Client: The target is ribosomal RNA small subunit methyltransferase A, from candidate-phyla bacteria: MKNSRFRPKKSFGQNFLNNPRVIEKIIATAEIMRNDTVVEVGPGFGILTEALLAHAGHVISIEKDDYLFEELKPRFIMSLASPKAQLELIHADALDIAPPNEPYLWISNIPYSITSPLLDHFIRENAGARPARAVLLVQKEVAEKICAKPPDMNVLALHVQTFGTPKYIATVGRANFTPAPKVDSAIIRIDLDTPKTDIAHYTPKFLKTYFGLIHSAFAHKRKMLRATIDHVLLHAAGIDEMRRPETLSIEEWQMLTKEAIKAA

The starting binder is this nanobody: QWQLVESGGGLVQAGGSLRLSCTASGFTISSKLMGWYRQTAGNEREWVAFITRNGVTNYADSVKGRFTISRDNAKNTVYLQMNSLKPEDTAVYYCATDRSRGGVLRLYWGQGTPVTVSS

Structure prediction before any mutation:
Amino acid sequence: MKNSRFRPKKSFGQNFLNNPRVIEKIIATAEIMRNDTVVEVGPGFGILTEALLAHAGHVISIEKDDYLFEELKPRFIMSLASPKAQLELIHADALDIAPPNEPYLWISNIPYSITSPLLDHFIRENAGARPARAVLLVQKEVAEKICAKPPDMNVLALHVQTFGTPKYIATVGRANFTPAPKVDSAIIRIDLDTPKTDIAHYTPKFLKTYFGLIHSAFAHKRKMLRATIDHVLLHAAGIDEMRRPETLSIEEWQMLTKEAIKAA
Amino acid sequence: QWQLVESGGGLVQAGGSLRLSCTASGFTISSKLMGWYRQTAGNEREWVAFITRNGVTNYADSVKGRFTISRDNAKNTVYLQMNSLKPEDTAVYYCATDRSRGGVLRLYWGQGTPVTVSS
Repeated sequence: MKNSRFRPKKSFGQNFLNNPRVIEKIIATAEIMRNDTVVEVGPGFGILTEALLAHAGHVISIEKDDYLFEELKPRFIMSLASPKAQLELIHADALDIAPPNEPYLWISNIPYSITSPLLDHFIRENAGARPARAVLLVQKEVAEKICAKPPDMNVLALHVQTFGTPKYIATVGRANFTPAPKVDSAIIRIDLDTPKTDIAHYTPKFLKTYFGLIHSAFAHKRKMLRATIDHVLLHAAGIDEMRRPETLSIEEWQMLTKEAIKAA
Repeated sequence: QWQLVESGGGLVQAGGSLRLSCTASGFTISSKLMGWYRQTAGNEREWVAFITRNGVTNYADSVKGRFTISRDNAKNTVYLQMNSLKPEDTAVYYCATDRSRGGVLRLYWGQGTPVTVSS
């Protein structure tokens, strides 16, 4: 903690990494190339930001906190002037900033309070501008949900896995943060599908129907699929109506969606 | 319209002193990070010093102990006191501050003031 006057804001999920080995793991996992553009949400005091600038050609770092933003300026003033490694330092809510229209990586120690909205912003609700790859430090339980498989699927896993392949990389203990959070964290890597794949399979109508079915089915605790999805549709897709939604694979949700569109 | 105007440059003998001034117009410096850079022909601009809105200063190793950055918010002016000058300090000196456009932070530059240190 270099700034004893600063008190982390719980509403922003401010837990700052204090171990450079965790930074090294994130960087190694990300496989950054010199011409890459990297988006970082929540730089804090810039420890990860500094490492990103050492490896990438362009870093876009978005900080919402007024105090932290002002503390970042003098640390990175040379990077603002340097043509070799460009830093765009943005004082904003990341949910209000459109992702780049060019290929990019998303690498962040995510503020825990906004993990789901950020995943929607960069992945689920961003058909044309998803990152090629994400490397994220999130709460351990969130990482486990994102990486879940049948028969333990969940909505967060489906929001991510529809568009890419998540991998659980490492657990990061609470002692690696100042202040220490109440729970462990984890590093995950998500390799995202290309936009060409999306065009072939995921039209806006398809995705609206697909997530509509998923959200409807998962809204009801412990109910079989027949409670929320038409029996005729389930039969046409080859899915046992007695199954619960957490047991279905992505492929099964895709097939169900194709049958729903045919019946419309 | 933002403007930064440097003054106080010139020719000086090695071992001498100069005081550079940078006066802002179109904005106030009181909330700004202010800095000095220098550039020799054919090279990238080199960072020299900064002073934060709260008066915290830092210097490049090559000038530490010889140069002092200061600010006078009432005059909307930042200074660079340069002592024990060396021929290696010969450059065009630029004042800079942070400017946000469309949410993106960039540096805004003055026109520069030349400094020549003769041996």

Where do they meet?

Consultant: The nanobody covers a largely helical stretch of the target, from F69 to P83, with charged E70 and K73 beside nonpolar P74, I77, M78, L80 and A81. Its CDR3 loop also runs along the target strand beginning at E88. Numbering is sequential along each chain, with no antibody scheme. All structures and binding effects here are computed predictions rather than measurements.

Client: Is binding worse or better with T52→A/R53→K/L105→P?

Consultant: Far worse, by prediction, so the starting design remains the parent, the best so far. In CDR2, T52 and R53 meet target P74 and E70. In CDR3, L105 nestles among target F69, K73, L80 and L89, with a backbone hydrogen bond to L89. The variant cannot be placed reliably. Proline lacks a backbone NH and could disrupt that pairing, though its effect is not isolated.

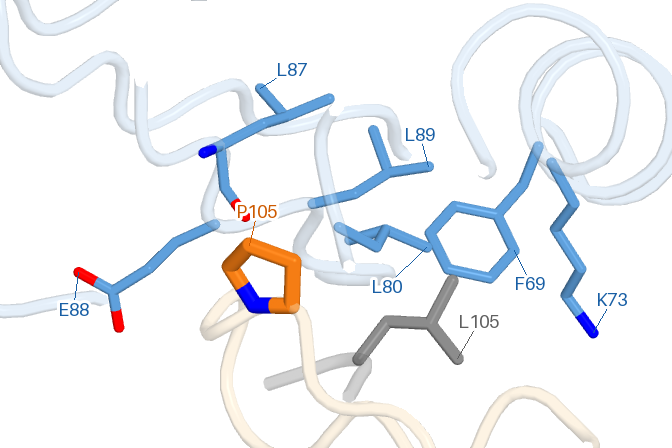
L105→P laid onto the parent's pose near target F69, K73, L80 and L89, with the old side chain gray, the new one orange and target residues blue. These views use one predicted model apiece and draw its polar contacts as dashes; the text follows the consensus of the predictions, so the two can differ.

Client: Is L33→I/R53→K/S100→T better, worse or the same as the parent?

Consultant: Far better in predicted binding, and it becomes the parent. In CDR1, I33 keeps leucine's contacts with target K73, P74 and I77. Binder K53 only grazes target E70, while T100 in CDR3 newly brushes target F69 and K73. Binder V104 and L105 ease away from target I90 and F69. These contacts don't explain so large a gain.

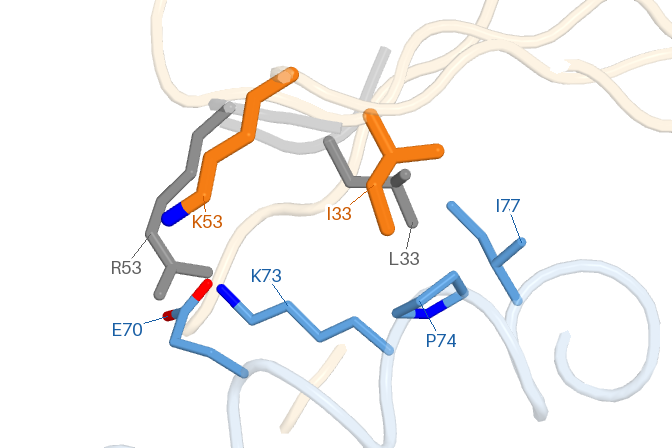
L33→I and R53→K with target E70, K73, P74 and I77.

Client: Consider F50→Y/V104→T. Does it raise, lower or preserve binding?

Consultant: It lowers predicted binding, so the parent stays. In CDR2, Y50 gains a hydrogen bond to the target P74 backbone but loses phenylalanine's contact with target M78. In CDR3, T104 rests against target E88, where valine only skims the strand. Both substitutions add hydroxyls, which may cost more to remove from water than they repay.

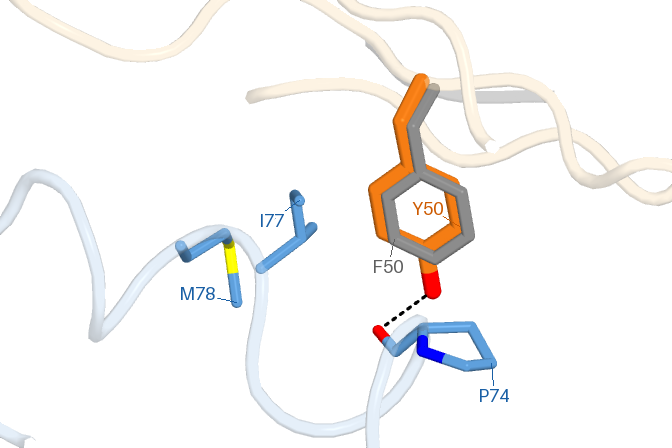
F50→Y with target P74, I77 and M78.

Client: After I33→R/G103→A, does the binder attach better than before?

Consultant: No, it is predicted to attach far less well, and neither is kept. In the parent, I33 lies against target K73, P74 and I77, and G103 in CDR3 shares a backbone hydrogen bond with target H91. The variant has no dependable pose. Arginine may be repelled by target K73, or alanine may strain the loop.

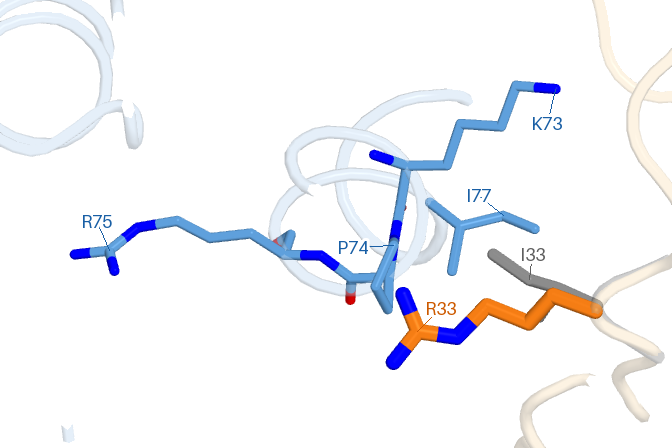
I33→R laid onto the parent's pose near target K73, P74, R75 and I77.

Client: Compared with the parent, has I33→F/L107→F improved binding?

Consultant: No, modelled binding declines sharply, and the parent stands. Binder F33 keeps target P74 and I77 but loses K73. In CDR3, F107 meets target I77, L80 and A81, as leucine does. Elsewhere, binder Y37 and W47 gain target I77, while F50 loses target M78. The larger rings may shift the fit of the whole face.

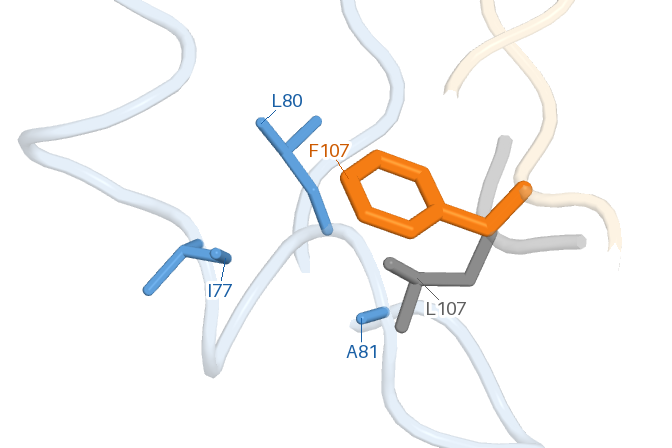
L107→F with target I77, L80 and A81.

Client: What happens when the binder carries I29→V/V104→L?

Consultant: Binding is expected to improve, and both carry forward. Position 29 in CDR1 has no steady target contact either way. Binder L104 settles against target E88, which valine hardly reaches, and binder K53 gains a salt bridge to target E70. Leucine's reach may help, but so might an indirect effect of V29.

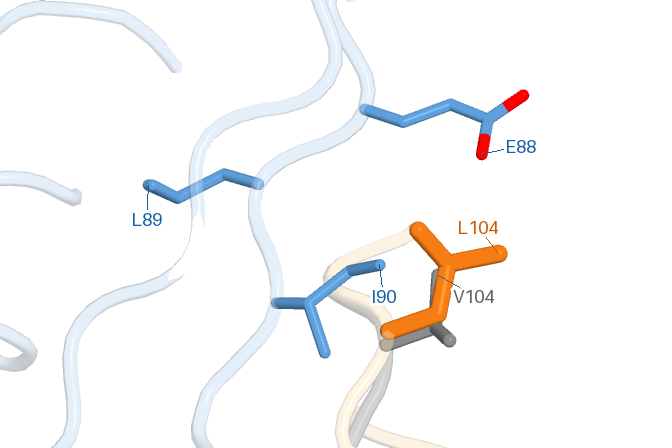
V104→L with target E88, L89 and I90.

Client: Is binding worse or better with S31→K/K53→R/L104→R?

Consultant: Far worse in the prediction, so the parent is unchanged. Position 31 in CDR1 stays off the target, and R53 keeps the bridge to target E70. Binder R104 even forms a salt bridge with target E88 and leans on I90. The contacts don't account for the loss, and an extra salt bridge evidently guarantees nothing.

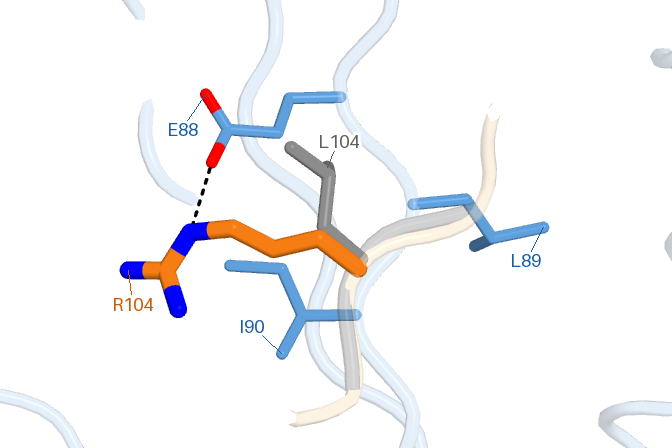
L104→R with target E88, L89 and I90.

Client: Is K53→R/R99→Y/R101→E better, worse or the same as the parent?

Consultant: About the same in computed binding, so it is not adopted. Binder R53 bridges to target E70 as lysine does, and CDR3 positions 99 and 101 make no lasting contact before or after. Added CDR3 packing against target F69 and I90 brings no net benefit. Either positive residue seems acceptable at 53.

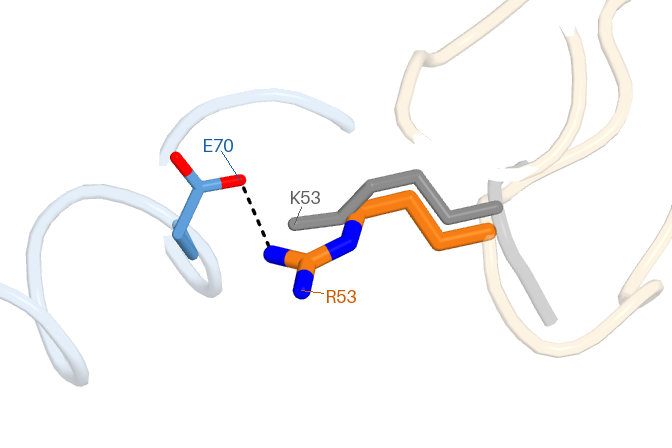
K53→R with target E70.

Client: Consider L104→F/L105→I. Does it raise, lower or preserve binding?

Consultant: It greatly lowers predicted binding, and both leucines stay. In the parent, L104 contacts target E88, while L105 sits among target K73, L80 and L89 and bonds to the L89 backbone. The variant's placement is uncertain. Isoleucine branches closer to the backbone and may fit badly, though phenylalanine could also be responsible.

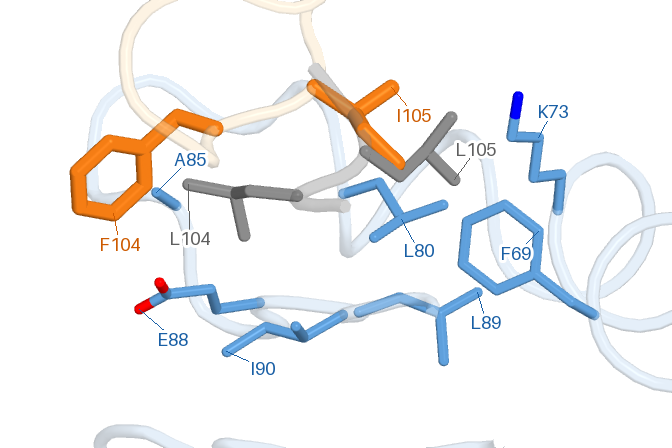
L104→F/L105→I with target F69, K73, L80, E88, L89 and I90.

Client: After G103→V/L107→R, does the binder attach better?

Consultant: No, it is expected to attach much less well, and both are dropped. The parent's G103 pairs with the target H91 backbone, and its L107 covers target I77 and L80. No trustworthy pose emerges for the variant. Valine may restrict the loop, and arginine would bring charge onto a nonpolar patch.

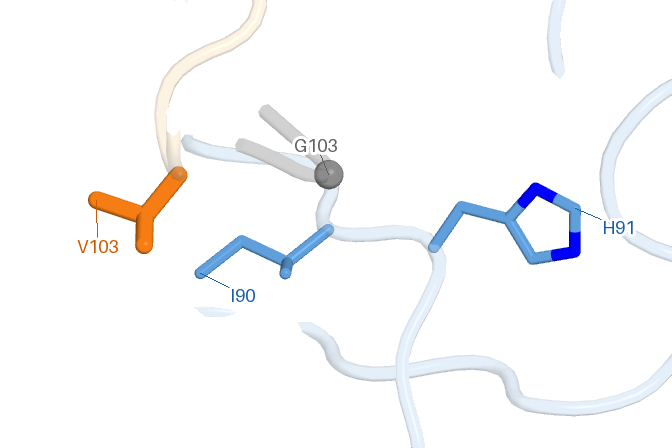
G103→V laid onto the parent's pose near target I90 and H91.

Client: Against the parent, has K53→H/G103→M improved binding?

Consultant: No, predicted binding declines steeply, so the parent holds. Binder H53, shorter and mostly uncharged, loses the salt bridge to target E70. Binder M103 keeps the backbone bond to target H91 and adds contacts with A92 and I97. Losing the bridge, glycine's flexibility or both may outweigh that packing.

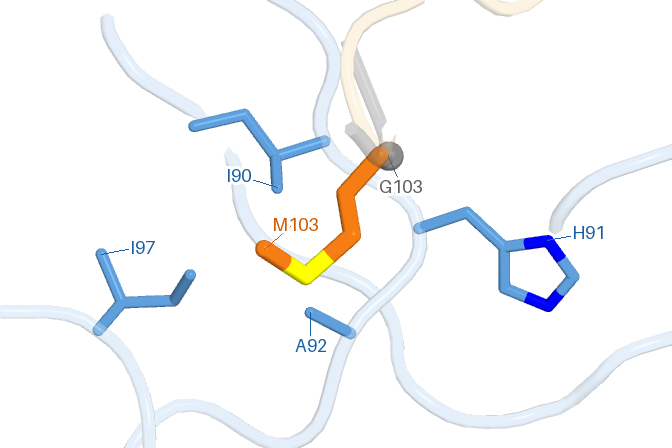
G103→M with target I90, H91, A92 and I97.

Client: What happens when the binder carries K53→F/D98→I?

Consultant: Binding is predicted to deteriorate badly, and neither is kept. The parent's K53 and its CDR3 residue D98 form salt bridges with target E70 and K73, respectively. The variant finds no convincing position. Nonpolar side chains can make neither bridge, a plausible cause, although their separate costs are unknown.

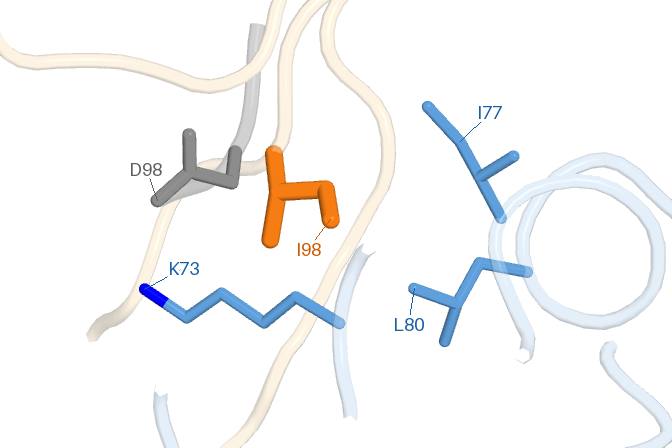
D98→I with target K73, I77 and L80.

Client: Is binding worse or better with R101→E/R106→K?

Consultant: Better, as modelled, and this becomes the parent. Position 101 remains off the target. In CDR3, K106 just brushes target L80, where arginine has no steady contact, and framework Y37 loses its hydrogen bond to the target I77 backbone. Contacts offer little explanation. Less positive charge on the loop might help, but R101→E also appears in the earlier variant that comes out level.

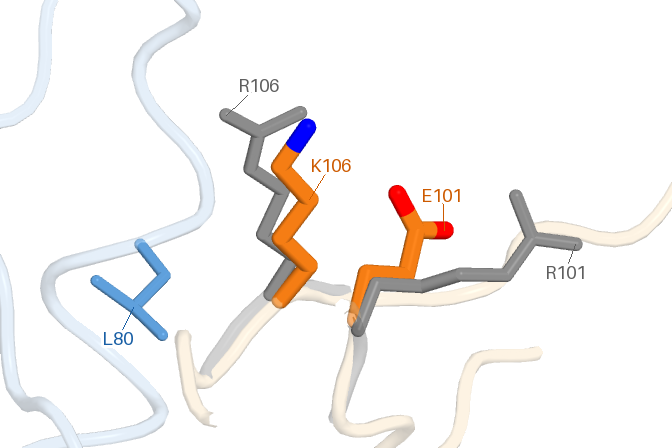
R101→E/R106→K with target L80.

Client: Is S30→R/T57→P/T100→V better, worse or the same as the parent?

Consultant: Worse in predicted binding, so the parent remains. Binder V100 presses on target F69, which threonine only grazes, and binder I33 regains contact with target I77. Positions 30 in CDR1 and 57 in CDR2 stay clear of the target. The cause may be indirect, perhaps proline distorting CDR2.

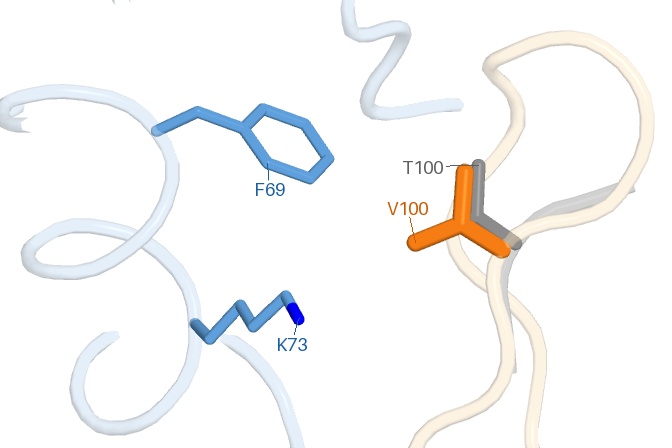
T100→V with target F69 and K73.

Client: Consider G103→S/L104→F. Does it raise, lower or preserve binding?

Consultant: It lowers computed binding by a wide margin, and is set aside. Binder S103 keeps the backbone bond to target H91, while F104 trades target E88 for I90. Framework E44 loses a hydrogen bond to target S82, although Y37 recovers its bond to target I77. Either substitution may reseat the loop unfavorably.

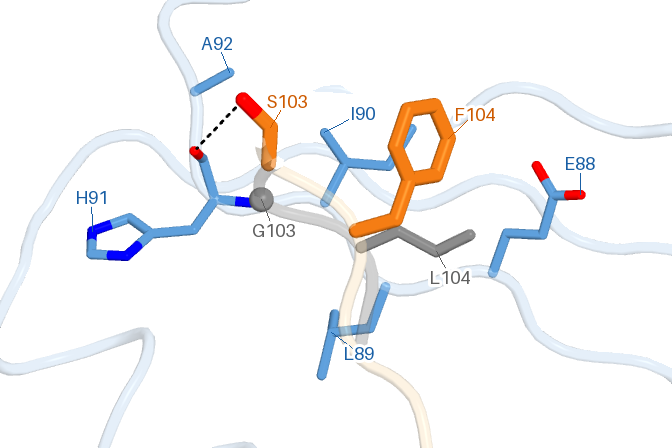
G103→S/L104→F with target E88, L89, I90, H91 and A92.

Client: Which design is best overall?

Consultant: The one carrying I29→V/L33→I/R53→K/S100→T/R101→E/V104→L/R106→K. Its predicted binding is far better than the start's, and its interface is modelled with confidence.

Its sequence is: QWQLVESGGGLVQAGGSLRLSCTASGFTVSSKIMGWYRQTAGNEREWVAFITKNGVTNYADSVKGRFTISRDNAKNTVYLQMNSLKPEDTAVYYCATDRTEGGLLKLYWGQGTPVTVSS

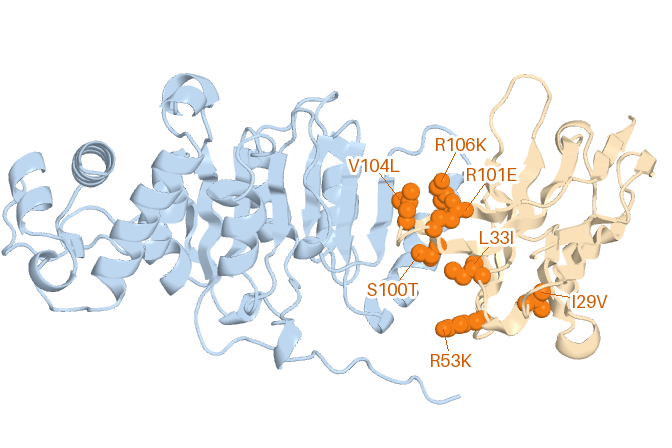
The whole final complex, with the target pale blue, the binder pale orange and side chains that differ from the start as orange spheres.

Client: What does this target want from a binder?

Consultant: The predictions favor a nonpolar face over the target's helical stretch. Binder I33 and F50 cover target P74, F50 and W47 meet target M78, L107 lies on target I77 and L80, and Y37 and W109 flank target A81. Moderate aliphatic side chains appear to suit 33 and 107.

They also favor complementary charges: lysine or perhaps arginine at binder 53 for target E70, and aspartate at 98 for target K73. Along the strand, the preferred binder run is G103, L104 and L105, with backbone bonds to target H91 and L89.

The predictions disfavor variants that replace G103 or L105, put arginine or phenylalanine at 33, 104 or 107, add hydroxyls at 50 and 104, or remove the salt bridges. Those substitutions all come in combinations, so individual blame is an inference. Extra contacts alone are a poor guide, since several variants gain them and still lose predicted binding.